Substitutions in a nanobody against a Streptomyces SRPBCC family protein

The target was an SRPBCC family protein from Streptomyces, with the sequence: MAHQLRPVGLDFVETAPVRLVFGRETRAAPETVFRALAEDVAGWSRWMTGVRSARPTEGGREVRLRGGVRFAETVIVSTAPEVYAYRVDTANVPGARAWLEEWHLTPYGTGTRVRMTFAMDGTAPFRAVCRLAAPGMGRAIREGIRALDAGL

The starting nanobody, numbered sequentially along its chain, was: QVQLVETGGGLVQPGGSLRLSCTASGFLFAGYLMNWVRQAPGKGLEWLSGISRFGKKTSYADSVKGRFTISRDNAKNTLYLQMNSLQPDDTAVYFCARSDAADITDDLDALDYWGQGTQVTVSS

Backbone model:
């Protein structure tokens, strides 16, 4: 069942009990990466493994993952071309209490160094599942970043 | 354009205090770790201190621990260094520098943009 999460600000990237950080370089320029992240929300299903669909909403996004996970999100930072961050307002993930994701982009030659941070809090079982899932989440994020090379 | 501008340097007596400021522009200040580094005359660069994006973590080189305090005010895009108990061997050009790293590090190669520096001279 979907439930409300606690609203958090960007400083949650430093205070969250579970913080998972993944990174990879891409040949795509920062502006190109930022457009794929923030402007072409529906396009997420084409490059991000695990996303079944995504769509923009007023001030946010709705995201459906393969396997039935659903998120309603609010975009809290959209500073092109360097930072895109959103918090989860509602989710059907048992035990999740706070959840923020941040994409940080810096120039790397003519391309981009991409860092993606999951900042999460919840019940002890939820936190354990997040840590167990971390290798798969990291693989999906890094493969998605690589796919931006080809699709951009 | 990323810019970092240090101010607050000057001449001070041994045992004295100074507060340095570094004003940032051209980037999301809260997106980055910030650092202070110094270079004494004829010497190499010495990392002094780093601070996390929202100030929850700080770290100091042993040479300044207990005497210097790093802080930041993200609303003002400003990094600070409070320097107390200054001694002649603290005489140096002081730089602020930005890092896109995930965690504080004393590795100078992790610092991607630097200010032009401010001179601090400690002499009687």
């Amino acid at each position: 069942m979907a439930h409300q999460l606690r609203p958090v600000g960007l400083d949650f990237v430093e205070t969250a009990p579970v913080r998972l950080v993944f990174g990879r370089e891409t040949r795509a320029a920062p502006e190109t990466v930022f457009r794929a992240l923030a402007e072409d929300v529906a396009g997420w299903s084409r490059w991000m493994t695990g996303v079944r669909s995504a769509r923009p909403t007023e001030g946010g996004r709705e995201v459906r993952l393969r396997g039935g996970v659903r998120f309603a999100e609010t975009v809290i930072v959209s500073t092109a071309p360097e930072v895109y961050a959103y918090r989860v307002d509602t989710a059907n993930v048992p035990g999740a209490r706070a959840w923020l994701e941040e994409w940080h982009l810096t120039p790397y030659g003519t391309g981009t160094r991409v860092r993606m941070t999951f900042a999460m809090d919840g019940t002890a079982p939820f936190r354990a599942v997040c840590r167990l899932a971390a290798p798969g989440m990291g693989r999906a994020i890094r493969e998605g970043i690589r796919a931006l090379d080809a699709g951009l | 354009q990323v810019q970092l501008v240090e101010t607050g340097g000057g001449l001070v007596q041994p045992g004295g205090s100074l507060r340095l400021s570094c004003t940032a522009s051209g980037f999301l200040f809260a997106g980055y770790l910030m650092n202070w580094v110094r270079q004494a005359p004829g010497k190499g660069l010495e990392w002094l201190s780093g601070i996390s994006r929202f100030g929850k973590k700080t770290s100091y080189a042993d040479s300044v621990k207990g005497r210097f305090t790093i802080s930041r005010d993200n609303a003002k895009n400003t990094l600070y260094l409070q320097m107390n108990s200054l001694q002649p061997d603290d005489t140096a050009v002081y730089f602020c520098a930005r890092s896109d790293a995930a965690d504080i590090t004393d590795d100078l190669d992790a610092l991607d943009y630097w200010g032009q520096g401010t001179q601090v001279t400690v002499s009687s």

All structures were predicted, and every effect on binding was judged from a model's scoring of the interface rather than measured.

The first trial combined p.Leu28Asn/p.Gly31Pro in the nanobody's CDR1 loop and was strongly disfavored by the calculation. Leu28 had rested against target Glu82 and Val83, whereas Asn28 offered only a hydrogen bond to Glu82. Pro31 met target Val83 and His104 but lacked glycine's backbone hydrogen bond to His104. Lost packing or proline's restricted backbone could each have been responsible.

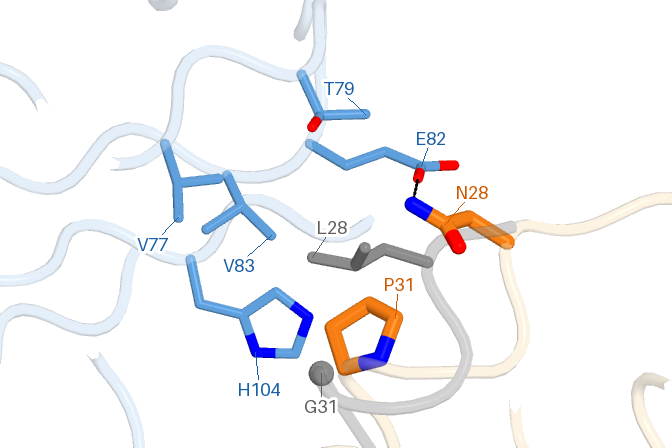
The p.Leu28Asn/p.Gly31Pro substitutions, with old side chains gray, new ones orange, and target residues, including Glu82, Val83 and His104, blue. Only one of the repeated predictions is pictured each time, with dashes for its possible hydrogen bonds; some don't hold up in repeat predictions, and the text doesn't count them.

Trial 2, p.Phe27Lys/p.Phe54Trp, was far inferior by the score. Phe27 in CDR1 had only grazed target Glu82, but Phe54 in CDR2 had lain against Leu10, Asp11 and Glu14 in a helical part of the target. The variant could not be placed reliably, so the cause remained unclear.

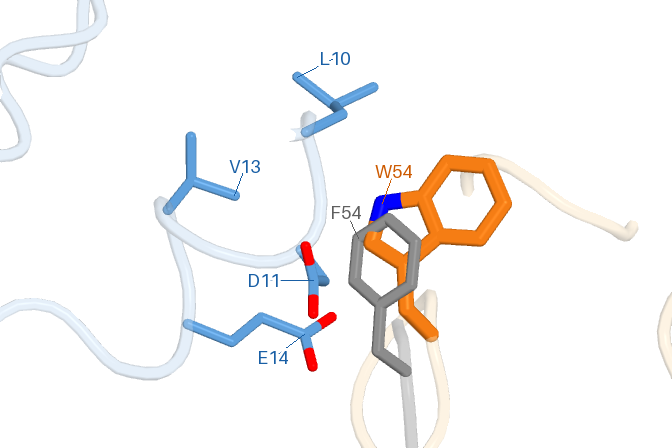
The p.Phe54Trp substitution with target Leu10, Asp11, Val13 and Glu14.

Trial 3 made p.Phe54Leu alone, which the calculation heavily disfavored. Again no dependable binding arrangement emerged. Leucine is nonpolar but lacks a flat ring, suggesting that hydrophobicity alone was insufficient against the target helix.

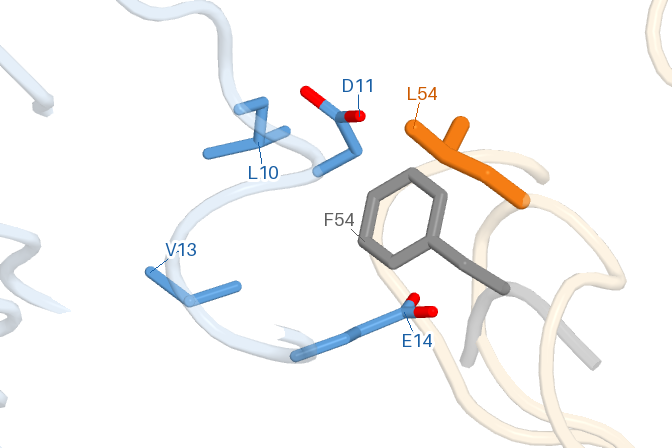
The p.Phe54Leu substitution with target Leu10, Asp11, Val13 and Glu14.

In trial 4, p.Tyr32Ile/p.Ala102Tyr was inferior by the score. Tyr32 in CDR1 had packed against target His104 and Thr106, while Ile32 scarcely reached His104. In CDR3, Tyr102 made fuller contact than alanine with target Val21 and Arg115, but that added packing did not yield a net gain.

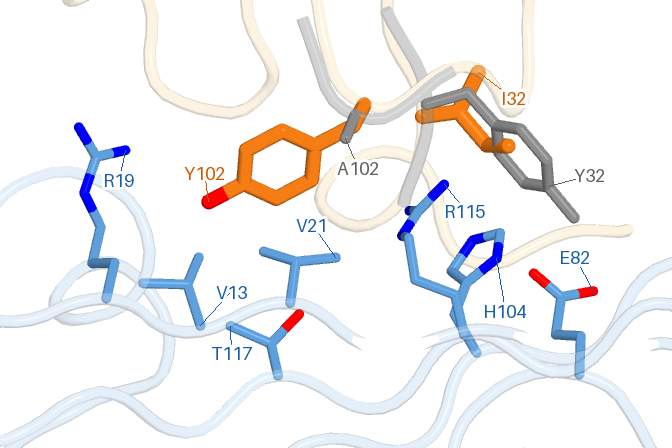
The p.Tyr32Ile/p.Ala102Tyr substitutions with target Val21, His104 and Arg115.

Trial 5 introduced p.Leu28Pro/p.Tyr32His and was strongly disfavored. Pro28 still touched target Glu82 but lost the backbone hydrogen bond to it and the contact with Val83. His32 bonded to Glu82 instead of lying against target His104 and Thr106, and nanobody Asp100 also lost hold of Thr106. The pair apparently loosened the fit along the target's strands.

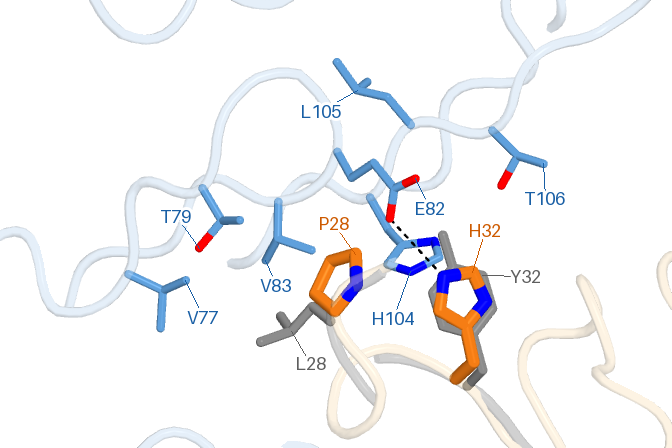
The p.Leu28Pro/p.Tyr32His substitutions with target Glu82, Val83, His104 and Thr106.

Trial 6, p.Tyr32Phe, scored as inferior to the parent sequence, which was still the starting design. Without its hydroxyl, the ring stayed on target His104 but exchanged Thr106 for Glu82, perhaps a poorer seat in this background.

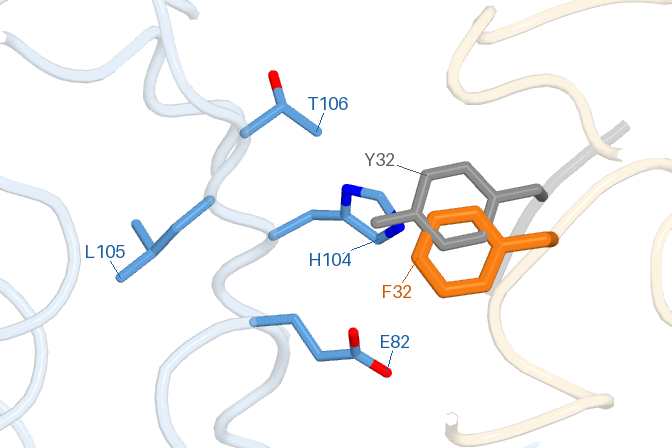
The p.Tyr32Phe substitution with target Glu82, His104 and Thr106.

Trial 7 paired p.Gly31Ala/p.Lys56Thr and was favored by the calculation. Ala31 packed against target His104 where glycine had made a backbone hydrogen bond. In CDR2, Thr56 hydrogen-bonded to target Glu14, which lysine had merely leaned on, and nanobody Tyr32 gained a hydrogen bond and packing with target Glu82. Either the added methyl or the short hydroxyl side chain may have helped. Both entered the parent sequence.

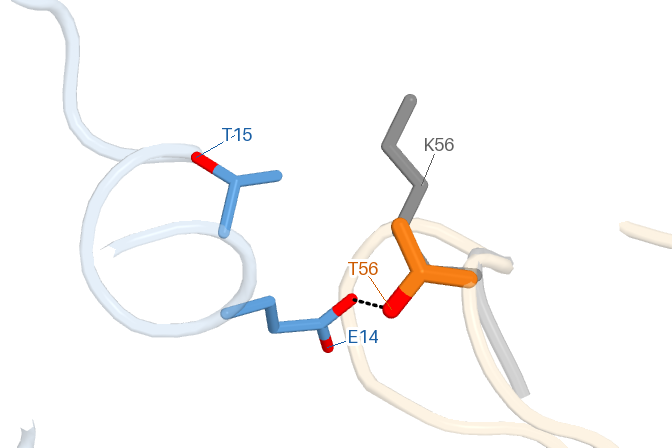
The p.Lys56Thr substitution with target Glu14 and Thr15.

With p.Asp103Trp in CDR3, trial 8 left the score essentially unchanged. A salt bridge to target Arg19 gave way to packing against the same residue. Aromatic rings often lie well against arginine, which may have offset the lost charge pair. The parent sequence kept Asp103.

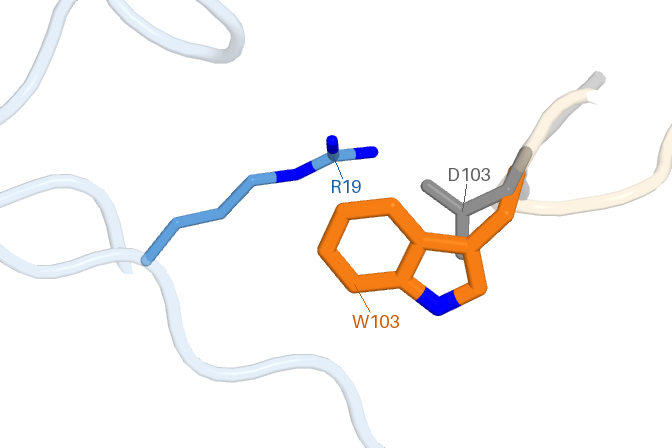
The p.Asp103Trp substitution with target Arg19.

Trial 9, p.Leu28Arg/p.Phe54His, proved far inferior by the score. Arg28 left target Val83 for Val77 and Thr79, hydrogen-bonding to the latter, while His54 kept all of phenylalanine's contacts. The contacts did not explain the drop, although both substitutions made a nonpolar position more polar.

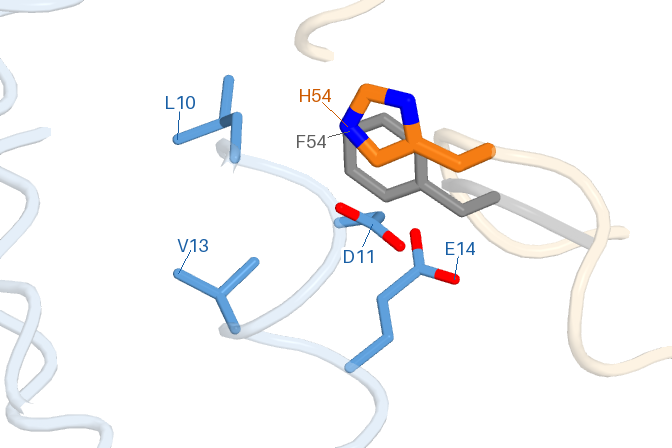
The p.Phe54His substitution with target Leu10, Asp11, Val13 and Glu14.

In trial 10, p.Tyr32Phe/p.Asp103Glu was disfavored. Phe32 preserved tyrosine's packing but could not hydrogen-bond to target Glu82, which now formed a salt bridge with nanobody Arg98. Glu103 maintained the bridge to target Arg19. The missing hydroxyl or the longer acid might have carried the cost.

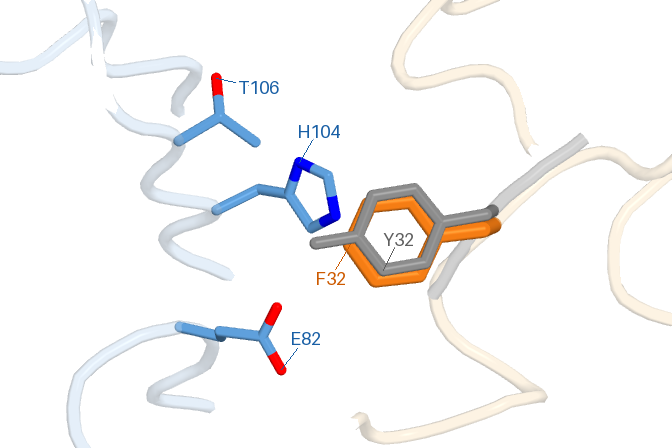
The p.Tyr32Phe substitution with target Glu82, His104 and Thr106.

Trial 11 brought p.Arg53Tyr/p.Asp100Thr and was superior by the score. Arg53 in CDR2 had formed a salt bridge with target Glu102 but sat near the likewise positive Arg115. Tyr53 hydrogen-bonded to both, kept the backbone bond to target Glu14, and packed against Leu10, Val13 and Glu102. In CDR3, Thr100 gave up aspartate's salt bridge to target Arg113 and hydrogen bond to Thr106, while retaining Thr106 packing and a backbone bond to Arg115. Relieved repulsion and new nonpolar contact plausibly contributed, but neither substitution was tested alone. Both were carried forward.

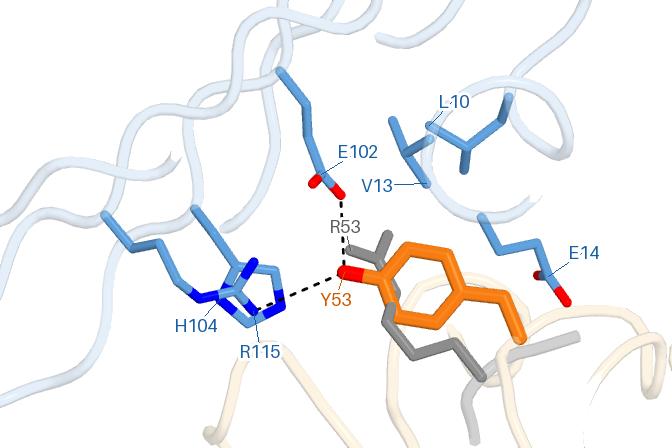
The p.Arg53Tyr substitution with target Leu10, Val13, Glu102 and Arg115.

Trial 12, p.Tyr32Gln, scored as inferior to this new parent sequence. Tyrosine had bonded to target Glu82 and rested on His104, whereas glutamine only hydrogen-bonded to His104. A flexible amide seemed a poor replacement for the ring.

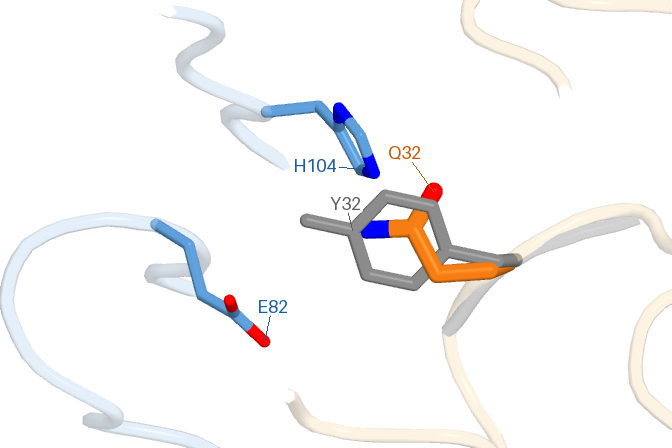
The p.Tyr32Gln substitution with target Glu82 and His104.

Trial 13 made p.Ser52Thr/p.Tyr53Asn in CDR2, and the calculation strongly disfavored it. Thr52 preserved serine's hydrogen bond to target Glu14 and added packing. Asn53 retained only the backbone bond to Glu14, losing target Leu10, Val13, Glu102 and Arg115. Removing the ring was the likelier cause, though the pairing left this unproven.

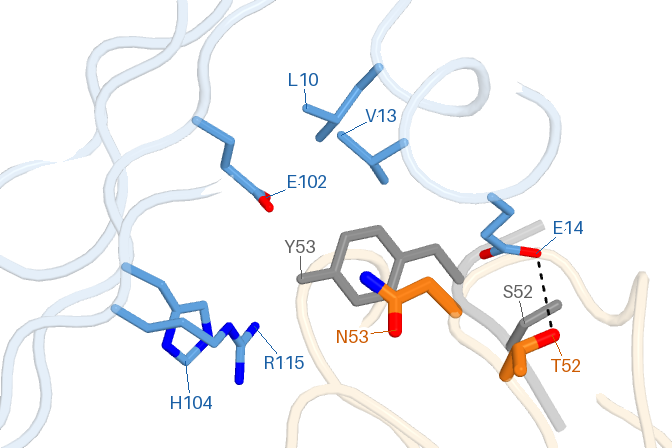
The p.Ser52Thr/p.Tyr53Asn substitutions with target Leu10, Val13, Glu14 and Glu102.

In trial 14, p.Ala31Gly/p.Tyr32Trp was inferior by the score. Gly31 kept the backbone bond to target His104 but lost alanine's contact with Val83. Trp32 spread across target Glu82, Val83, His104 and Thr106 without tyrosine's hydrogen bond to Glu82. A looser backbone or an oversized ring could have outweighed the broader contact.

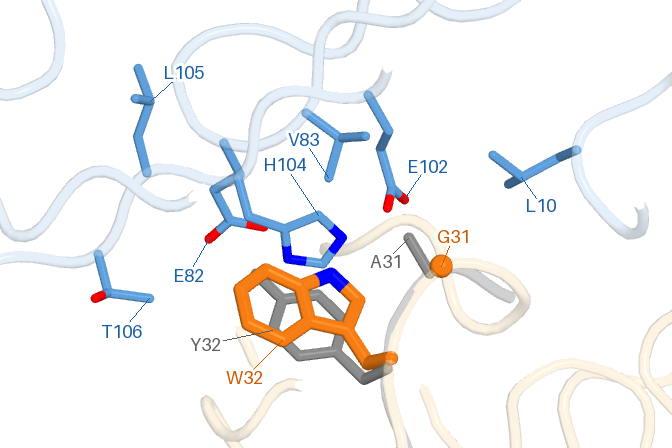
The p.Ala31Gly/p.Tyr32Trp substitutions with target Glu82, Val83, His104 and Thr106.

Trial 15, p.Tyr32Gln/p.Phe54His, was heavily disfavored. It replaced the rings lying on target His104 and on the target helix, and no trustworthy complex was predicted. Since Gln32 alone had cost less, His54 probably added to the damage.

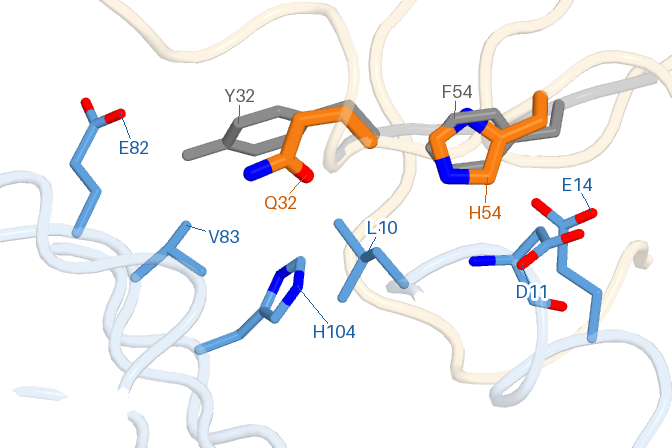
The p.Tyr32Gln/p.Phe54His substitutions with target Leu10, Glu14, Glu82 and His104.

In trial 16, p.Asp103Asn scored about level with the parent sequence and was not retained. A hydrogen bond replaced the salt bridge to target Arg19, again suggesting that a negative charge was dispensable here.

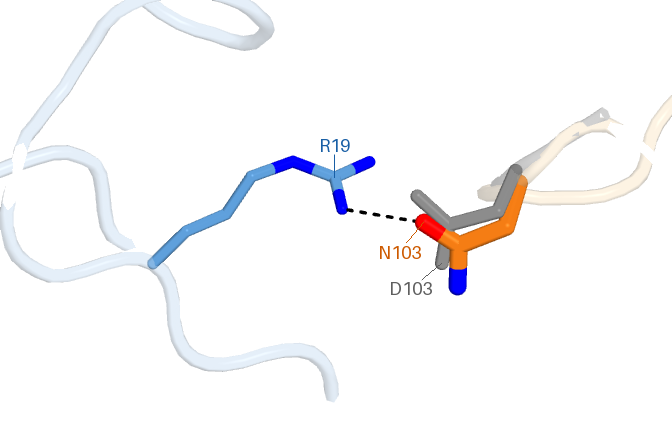
The p.Asp103Asn substitution with target Arg19.

Trial 17 applied p.Tyr32Phe to the current parent sequence, and the calculation favored it. Phe32 lost the hydrogen bond to target Glu82 but packed against Glu82, Val83 and His104, while nanobody Arg98 formed a salt bridge with Glu82. Nanobody Leu28 moved from target Glu82 and Val83 to Val77, and nanobody Tyr53 switched a hydrogen bond from target Arg115 to His104. The same substitution had been disfavored in trial 6, so the intervening changes presumably altered how the ring settled. The Arg98 bridge was not a sufficient explanation, having also appeared in trial 10. Phe32 joined the parent sequence.

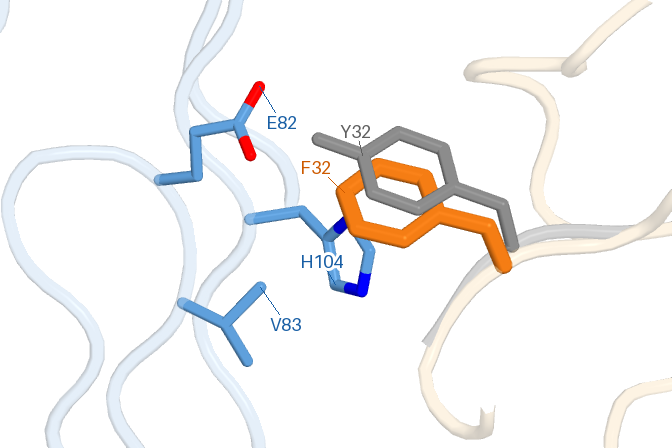
The p.Tyr32Phe substitution with target Glu82, Val83 and His104.

Trial 18, p.Ala102Tyr, was far inferior by the score. Like alanine, tyrosine touched target Val21 and Arg115, but its hydrogen bond to Arg19 replaced a backbone one. Nanobody Asp103 lost its salt bridge to Arg19, and nanobody Tyr53 lost contact with target Leu10. Because that bridge had seemed dispensable, wider disturbance from the bulky ring was the more plausible cause.

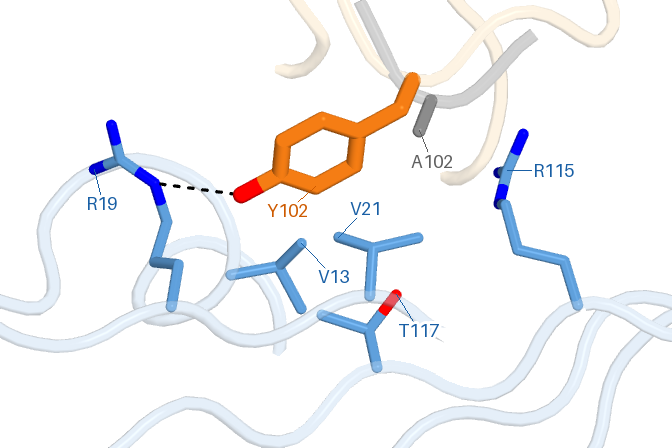
The p.Ala102Tyr substitution with target Arg19, Val21 and Arg115.

The best design came from trial 17 and carried p.Gly31Ala/p.Tyr32Phe/p.Arg53Tyr/p.Lys56Thr/p.Asp100Thr. It was far superior to the start by the score, and its interface was predicted with confidence.

Its sequence was: QVQLVETGGGLVQPGGSLRLSCTASGFLFAAFLMNWVRQAPGKGLEWLSGISYFGTKTSYADSVKGRFTISRDNAKNTLYLQMNSLQPDDTAVYFCARSTAADITDDLDALDYWGQGTQVTVSS

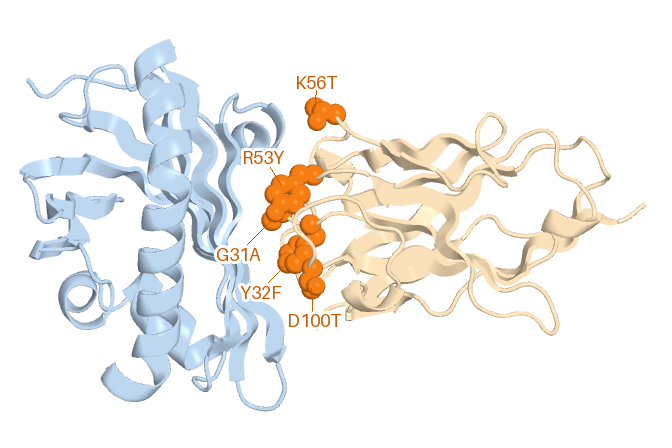
The whole final complex, with the target pale blue, the nanobody pale orange, and side chains differing from the start as orange spheres.

Overall, the predictions favored three aromatic residues on the nanobody: Phe54 against the target helix, Tyr53 between that helix and target Glu102, and a ring at position 32 against target His104. That ring was best as tyrosine in earlier backgrounds and as phenylalanine in the final one. Around them, the favored design placed the small hydroxyl residues Ser52 and Thr56 at target Glu14, Ala31 at target Val83 and His104, and the backbone of residues 100 to 102 along target Arg115 and Arg19. Nanobody position 103 tolerated aspartate, asparagine or tryptophan.

The predictions argued against replacing the nanobody's Phe54, putting isoleucine, glutamine, histidine or tryptophan at 32, shortening Tyr53 to asparagine, or enlarging Ala102 to tyrosine. They also favored keeping the nonpolar Leu28. Several of these preferences rested only on paired substitutions, so the firmest were for phenylalanine at 54, a six-membered ring at 32 and a small side chain at 102.